# Designing a minibinder against an Actinomycetes DUF7793 domain-containing protein

This site posed a mixed chemical problem: covering a hydrophobic patch of leucine, alanine and phenylalanine while accommodating both positive and negative charges at its rim. The target was a DUF7793 domain-containing protein from Actinomycetes, and the binder a 63-residue minibinder with two helices and an acidic tail. All structures and outcomes were computed, not measured, with each change judged from the predicted interface.

Target sequence: MATADKGYRVSWDERAGVARTDWQPGAHCDLALAKAIDEEIHALGRGRVLSLVDLRDGVQIDRDAREYFIDQNPHYRAVALVADNAPARMLANFFLGLKRGENPVRMFGSEADAIAWLQAQP

Starting binder: VSAAERAEFRLAMRMLRRLKATQPNNPIVRFVRGLGRSIWRRLNGLPDADEDDEDDEDEHLHH

Predicted structure:
Amino acid sequence: MATADKGYRVSWDERAGVARTDWQPGAHCDLALAKAIDEEIHALGRGRVLSLVDLRDGVQIDRDAREYFIDQNPHYRAVALVADNAPARMLANFFLGLKRGENPVRMFGSEADAIAWLQAQP
Amino acid sequence: VSAAERAEFRLAMRMLRRLKATQPNNPIVRFVRGLGRSIWRRLNGLPDADEDDEDDEDEHLHH
């Protein structure tokens, strides 16, 4: 059982074929936590994964943690972020479209849209 | 980075500044502002900001 004091939960969604990262409301993700999440993703034993990250619970992510997830994703084939703010989401996707990495990242307004996009990735 | 991409980036950052003004404590708005700055620095070969200053010295005054 994952400890309740870490503020996040990594799980495998077998039906969708994606790794999920969910947060307790008000969680704070620093770099150390980002590395712990990455280790849990690696421990799933599925190689580079399609990753669904739910930001709707108000998690505050430090700059170095964000860069760790977005710029250094050794275990991710693609990352879909879920967020409730449509204007911010549109601008995020503009910035993410400028990204020059091999691992695509996009932001969606619903979990269903995110999963559909992840499942379409090569 | 093309001239068109640079112009679009500047517009996007202006729109985010307006979102911050109307939603100052929204974690997603903060996340997206940081995301844009980080991607832009990488595209232009700029070093990481020391502390990312979080506040880019408000534009209300500077010559």

Each step altered the incumbent, the best design up to that point.

## Step 1: Phe9Leu, Glu51Ala, Asp52Glu

With leucine in place of the binder's Phe9, alanine for Glu51 and glutamate for Asp52, the predicted bond with the target was weaker than the incumbent's. Leucine still met the target's Phe95, but the tail lost its salt bridge to target Arg63, and the second helix shed contacts. Any of these may have mattered.

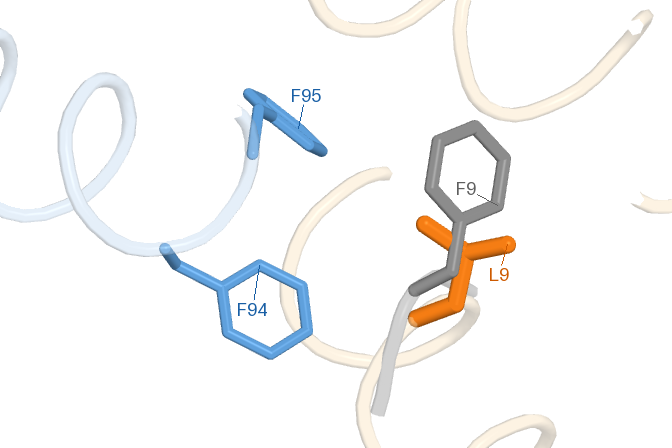
Phe9Leu beside target Phe94 and Phe95, with the old side chain gray, the new one orange and target residues blue. Only one of the repeated predictions is pictured each time, with dashes for its possible hydrogen bonds; only those that persist from model to model count as bonds in the text.

## Step 2: Val32Ile, Arg42His

According to the prediction, isoleucine in place of Val32 and histidine for Arg42 made the binder worse at holding the target. In the second helix, isoleucine traded the target's Leu91 for Met107. Histidine, shorter than arginine and mostly uncharged, lost the salt bridge to target Asp71.

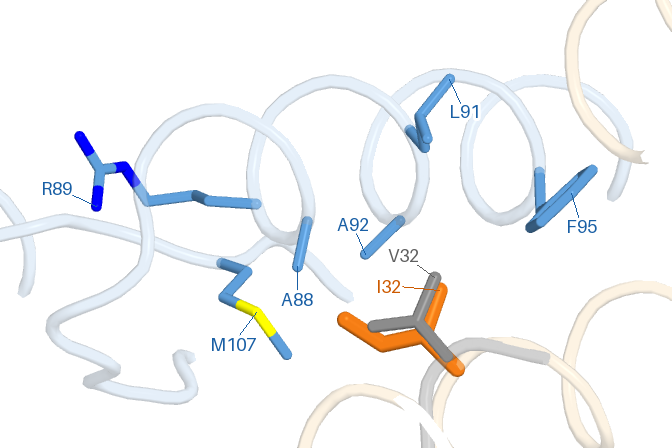
Val32Ile among target Ala88, Leu91, Ala92, Phe95 and Met107.

## Step 3: Arg10Glu, Val32Ile, Leu43Met

Here glutamate in place of Arg10, isoleucine for Val32 and methionine for Leu43 sharply lowered predicted binding. Position 10 made no lasting contact, and methionine lost the target's Arg100. Isoleucine reached target Met107 while the binder's Phe31 lost it, suggesting crowding.

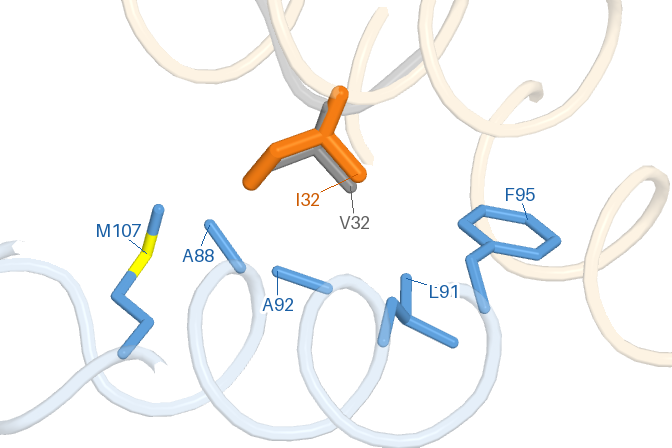
Val32Ile with target Leu91, Ala92, Phe95 and Met107.

## Step 4: Leu16Ile, Ser38Asp, Glu51Ala

Following isoleucine in place of Leu16, aspartate for Ser38 and alanine for Glu51, predicted binding was essentially unaltered. Isoleucine kept the target's Leu91 but left Phe95. Serine's hydrogen bonds to target Arg66 and Glu67 gave way to a salt bridge with Arg66, perhaps an even trade.

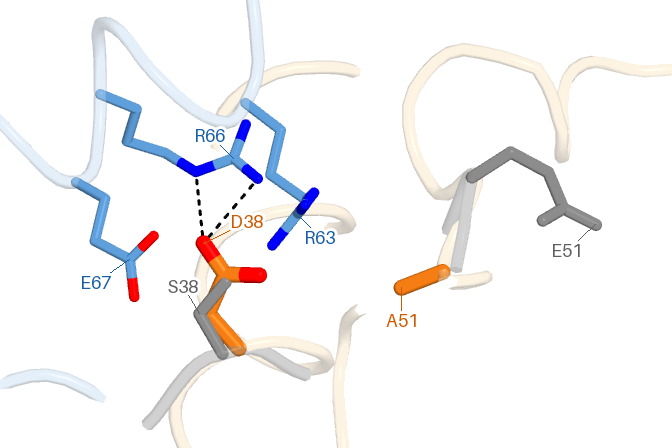
Ser38Asp and Glu51Ala with target Arg63, Arg66 and Glu67.

## Step 5: Val29Asn, Arg42Lys

Relative to the incumbent, asparagine in place of Val29 and lysine for Arg42 gave a poorer predicted binder. Position 29 only grazed the target either way. Lysine kept the positive charge but not the salt bridge to target Asp71, and the binder's Leu19 slipped off target Ala88.

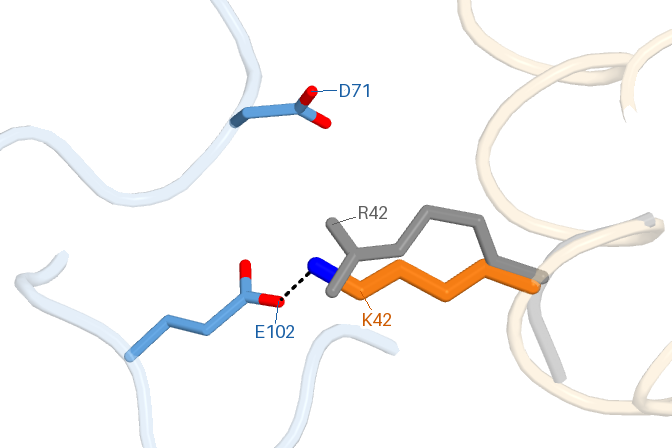
Arg42Lys near target Asp71 and Glu102.

## Step 6: Ile28Lys, Arg42Val, Leu43Asn

In the variant with lysine in place of Ile28, valine for Arg42 and asparagine for Leu43, the modelled bond was far weaker. Lysine brought charge to a hydrophobic spot and lost the target's Leu55, while the binder's Phe31 left target Ile61 and Arg66. Valine could form no salt bridge, and asparagine swapped packing against target Leu98 for backbone hydrogen bonds.

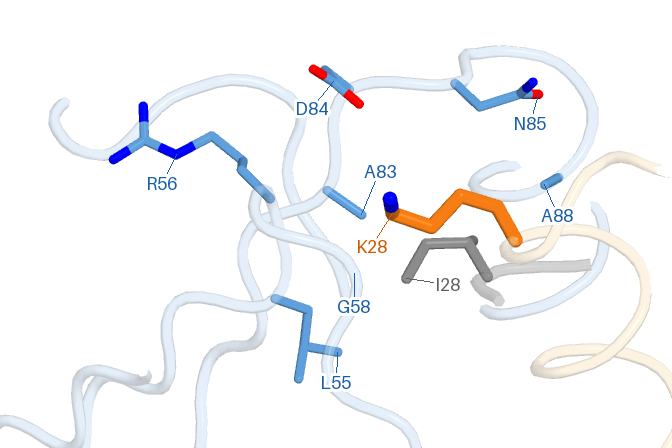
Ile28Lys near target Leu55, Ala83 and Asn85.

## Step 7: Asn26Asp, Gly34Lys

Aspartate in place of Asn26 and lysine for Gly34 were predicted to leave the binder no better or worse at holding the target. Aspartate gained a hydrogen bond to target Asn85. Lysine lay against target Arg66, replacing glycine's backbone hydrogen bond, so the edge apparently had room for a long side chain.

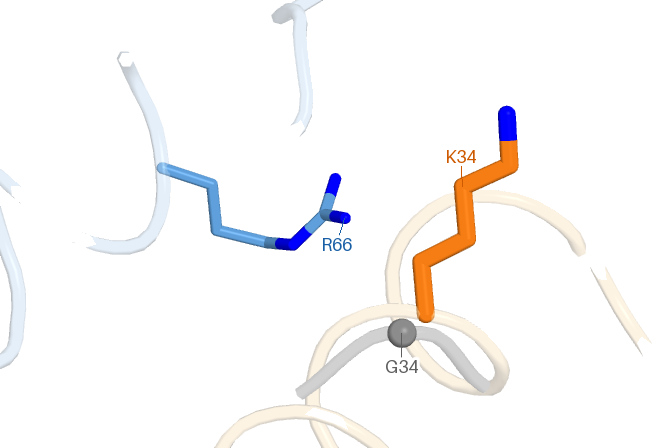
Gly34Lys beside target Arg66.

## Step 8: Met13Leu, Leu43Phe

Here leucine in place of Met13 and phenylalanine for Leu43 lowered computed binding. Position 13 still touched the target's Phe95, but the new ring lost leucine's contacts with target Leu98 and Arg100, possibly through a poor fit in shape.

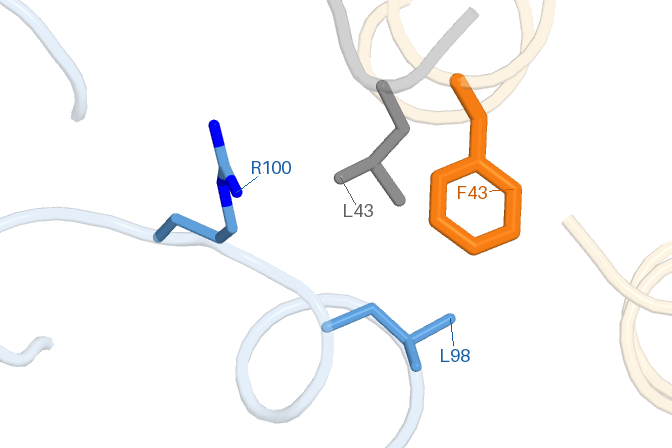
Leu43Phe with target Leu98 and Arg100.

## Step 9: Ala12Trp, Gly36Val

Following tryptophan in place of Ala12 and valine for Gly36, predicted binding was reduced. Tryptophan added the target's Met90 and Leu91, and valine pressed on Phe95. The binder's Met13 and Leu16 both lost that ring, suggesting that added bulk displaced existing packing.

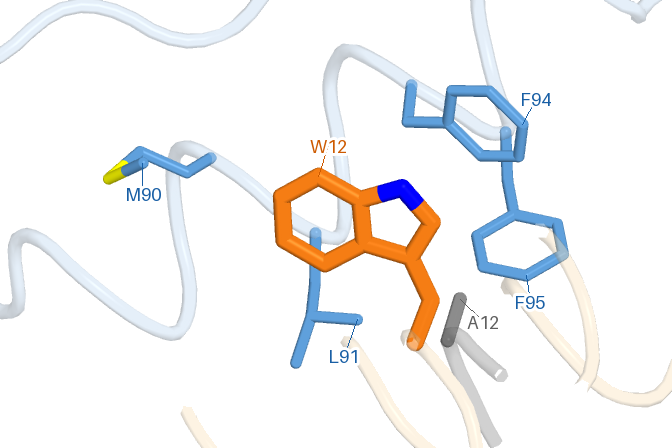
Ala12Trp against target Met90, Leu91, Phe94 and Phe95.

## Step 10: Glu8Leu, Phe9Ile

Leucine in place of Glu8 and isoleucine for Phe9 gave a predicted binder roughly equivalent to the incumbent. Leucine rested on the target's Phe94, as glutamate had. Isoleucine moved from target Phe95 to Phe94 and Leu98, exchanging one hydrophobic surface for another.

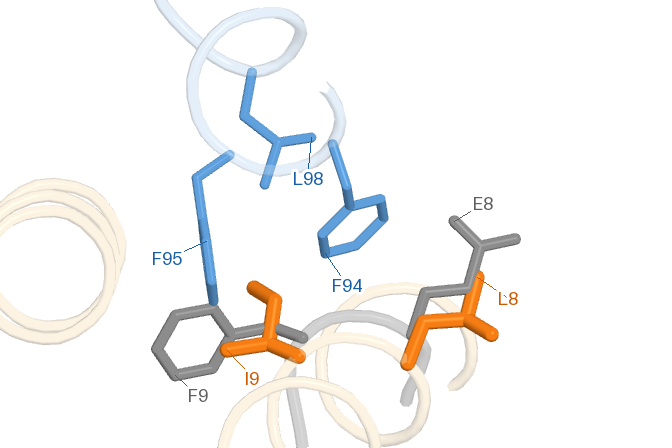
Phe9Ile and Glu8Leu with target Phe94, Phe95 and Leu98.

## Step 11: Phe9Leu, Ser38Asp, Asp52Lys

With leucine in place of Phe9, aspartate for Ser38 and lysine for Asp52, the predicted bond was weaker. Leucine kept the target's Phe95. Aspartate paired with target Arg66 but sat near the like-charged Glu67, and lysine gave up the salt bridge to target Arg63. The second helix also lost packing.

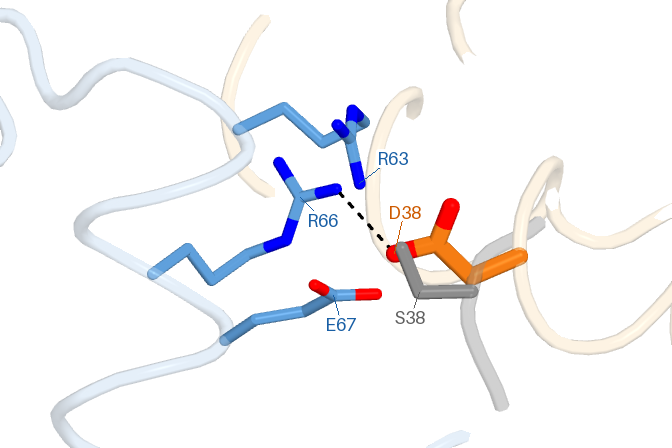
Ser38Asp among target Arg63, Arg66 and Glu67.

## Step 12: Leu19Met, Arg42Glu, Ala49Gly

According to the prediction, methionine in place of Leu19, glutamate for Arg42 and glycine for Ala49 made the binder no better or worse. Methionine kept the target's Pro87 and Ala88, and position 49 stayed clear. Glutamate turned the salt bridge with target Asp71 into a like-charge encounter. The contacts did not explain this tolerance, which cast doubt on that bridge's importance.

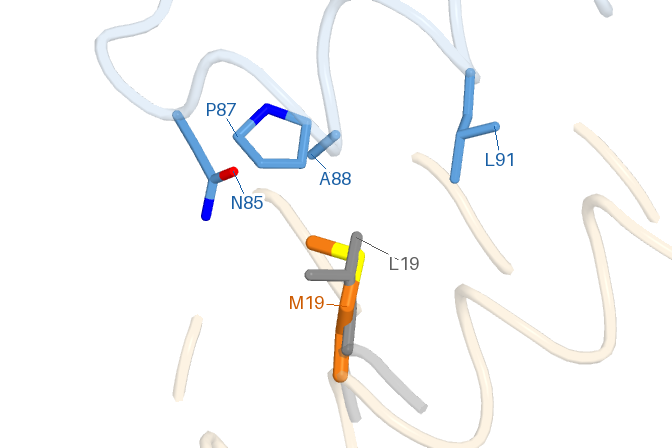
Leu19Met with target Asn85, Pro87, Ala88 and Leu91.

## Step 13: Val1Met, Met15Leu

Here methionine in place of Val1 and leucine for Met15 raised predicted binding, and this design became the incumbent. Methionine brushed the target's Leu98. Leucine kept target Leu91, perhaps benefiting from being less flexible than methionine. The binder's Phe9, Ile28 and Ala49 also gained contacts with target Phe94, Asn85 and Arg63, respectively. Neither change could be credited alone.

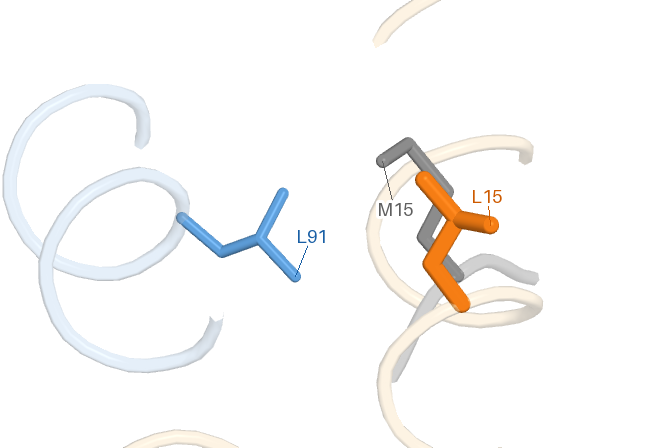
Met15Leu beside target Leu91.

## Step 14: Asp50Pro, Asp52Glu

Following proline in place of Asp50 and glutamate for Asp52, predicted binding was about the same. In this incumbent, Asp50 only skimmed the target's Arg63 and Asp52 had no lasting contact, so the tail probably had little to lose.

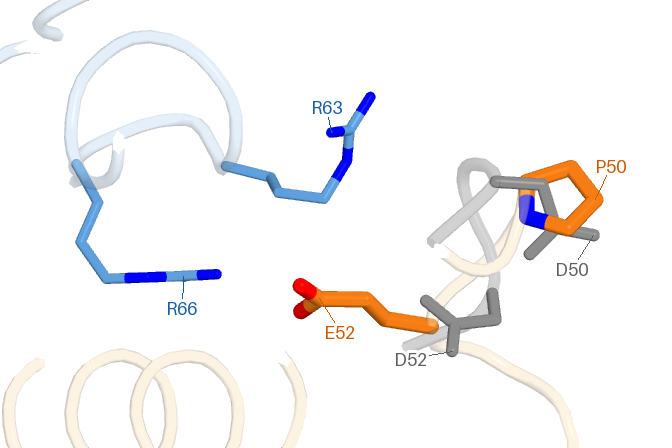
Asp50Pro and Asp52Glu with target Arg63 and Arg66.

## Step 15: Met13Leu, Leu35Val

Relative to the incumbent, leucine in place of Met13 and valine for Leu35 gave a poorer predicted binder. Position 13 again kept the target's Phe95. Valine retained target Leu96 but exchanged Ala92 for Arg66; being shorter and less suited to a helix, it may have fitted less well.

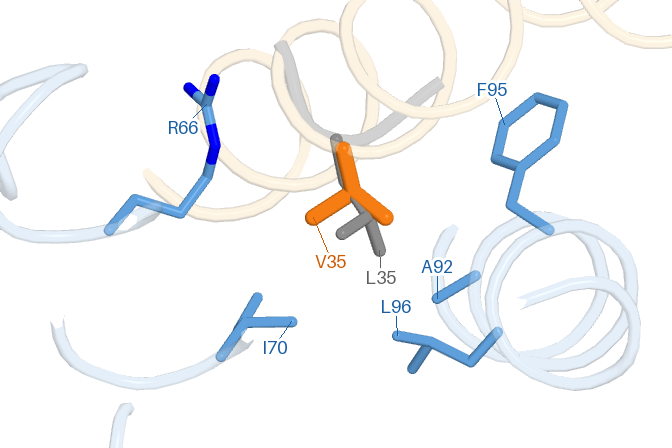
Leu35Val among target Arg66, Ile70, Ala92 and Leu96.

## Step 16: Ala12Trp, Leu35Tyr

In the variant with tryptophan in place of Ala12 and tyrosine for Leu35, the predicted bond was far weaker. The binder could not be placed reliably, leaving its contacts unknown. The old residues had sat against the target's Phe94, Phe95, Ala92 and Leu96, where large rings plausibly lacked room.

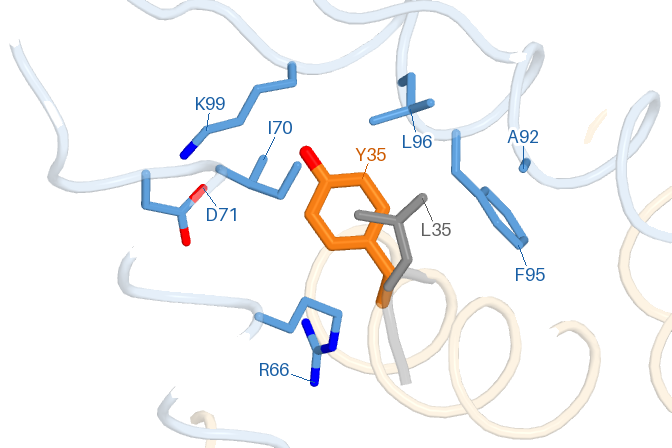
Leu35Tyr with target Ile70, Ala92, Phe95 and Leu96.

## Step 17: Ala4Glu, Leu16Ile, His63Gln

According to the prediction, glutamate in place of Ala4, isoleucine for Leu16 and glutamine for the binder's His63 made it better at holding the target, and all were carried forward. Only isoleucine touched the target, keeping Leu91 and trading Phe95 for Ala88. The binder's Arg42 gained a salt bridge to target Glu67 and packing against Ile70. The same isoleucine had appeared in the neutral step 4, so the source of the gain remained uncertain.

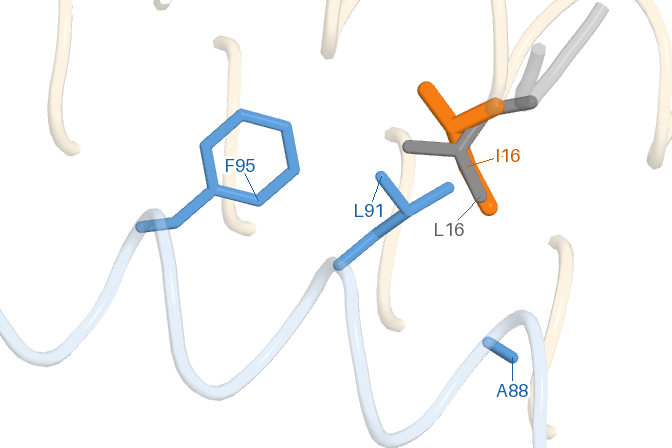
Leu16Ile with target Ala88, Leu91 and Phe95.

## Step 18: Phe9Met, Asp50Gln

Here methionine in place of Phe9 and glutamine for Asp50 lowered predicted binding. Phenylalanine had spanned the target's Phe94, Phe95 and Leu98, whereas the slimmer methionine kept only Phe95. Glutamine lost a faint contact with target Arg63, which the binder's Asp53 engaged instead, so lost packing seemed the likelier cause.

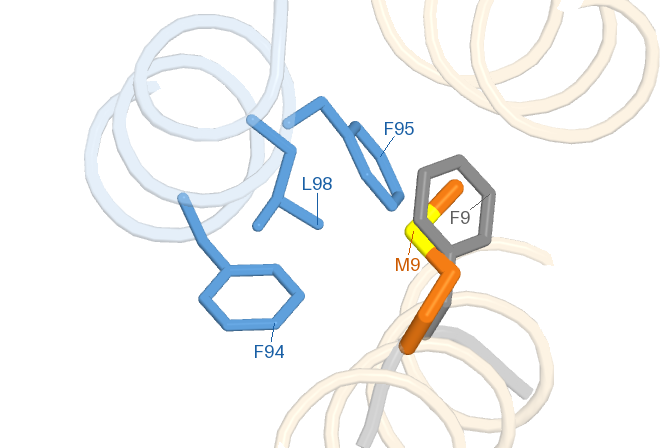
Phe9Met with target Phe94, Phe95 and Leu98.

## The resulting design

The best design came from step 17 and differed from the start at Met1, Glu4, Leu15, Ile16 and Gln63. It was predicted to bind far better than the start, with a confidently modelled interface.

Final binder: MSAEERAEFRLAMRLIRRLKATQPNNPIVRFVRGLGRSIWRRLNGLPDADEDDEDDEDEHLHQ

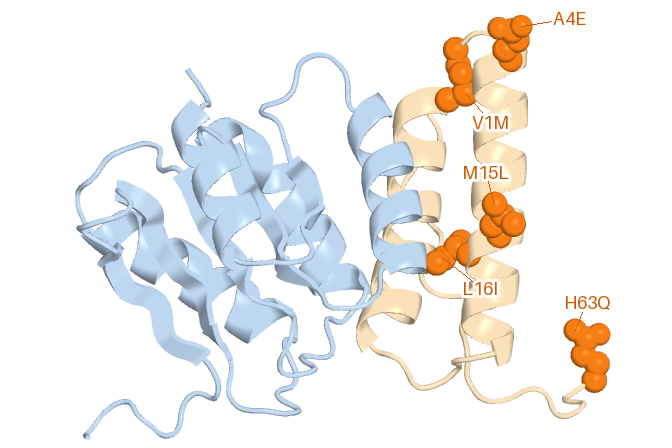
The final complex, with the target pale blue, the binder pale orange and side chains that differ from the start as orange spheres.

## What the target wants from a binder

The predictions favored closely fitted hydrophobic side chains over the target's Ala88 to Leu98 stretch. The binder's first helix supplied a broad ring at 9, a small alanine at 12, Met13, and branched aliphatic residues at 15 and 16, with Leu19 alongside. The second supplied Val32, Leu35, Ile39 and Leu43, while its Ile28 and Phe31 covered the area around target Leu55, Ile61 and Met107.

At the rim, the favored design paired binder Glu5 with target Arg100, Gln23 with Asn85, Ser38 with Arg66 and Glu67, and Arg42 with Glu67 and Asp71. The rim looked more forgiving, though most designs lacking Arg42 fared worse.

The predictions disfavored designs with extra bulk at binder positions 12, 32 or 36, charge at 28, leucine at 9 or 13, methionine at 9, or the replacements tried for Leu35 and Leu43. Because changes always came in groups, these are inferred preferences rather than isolated effects.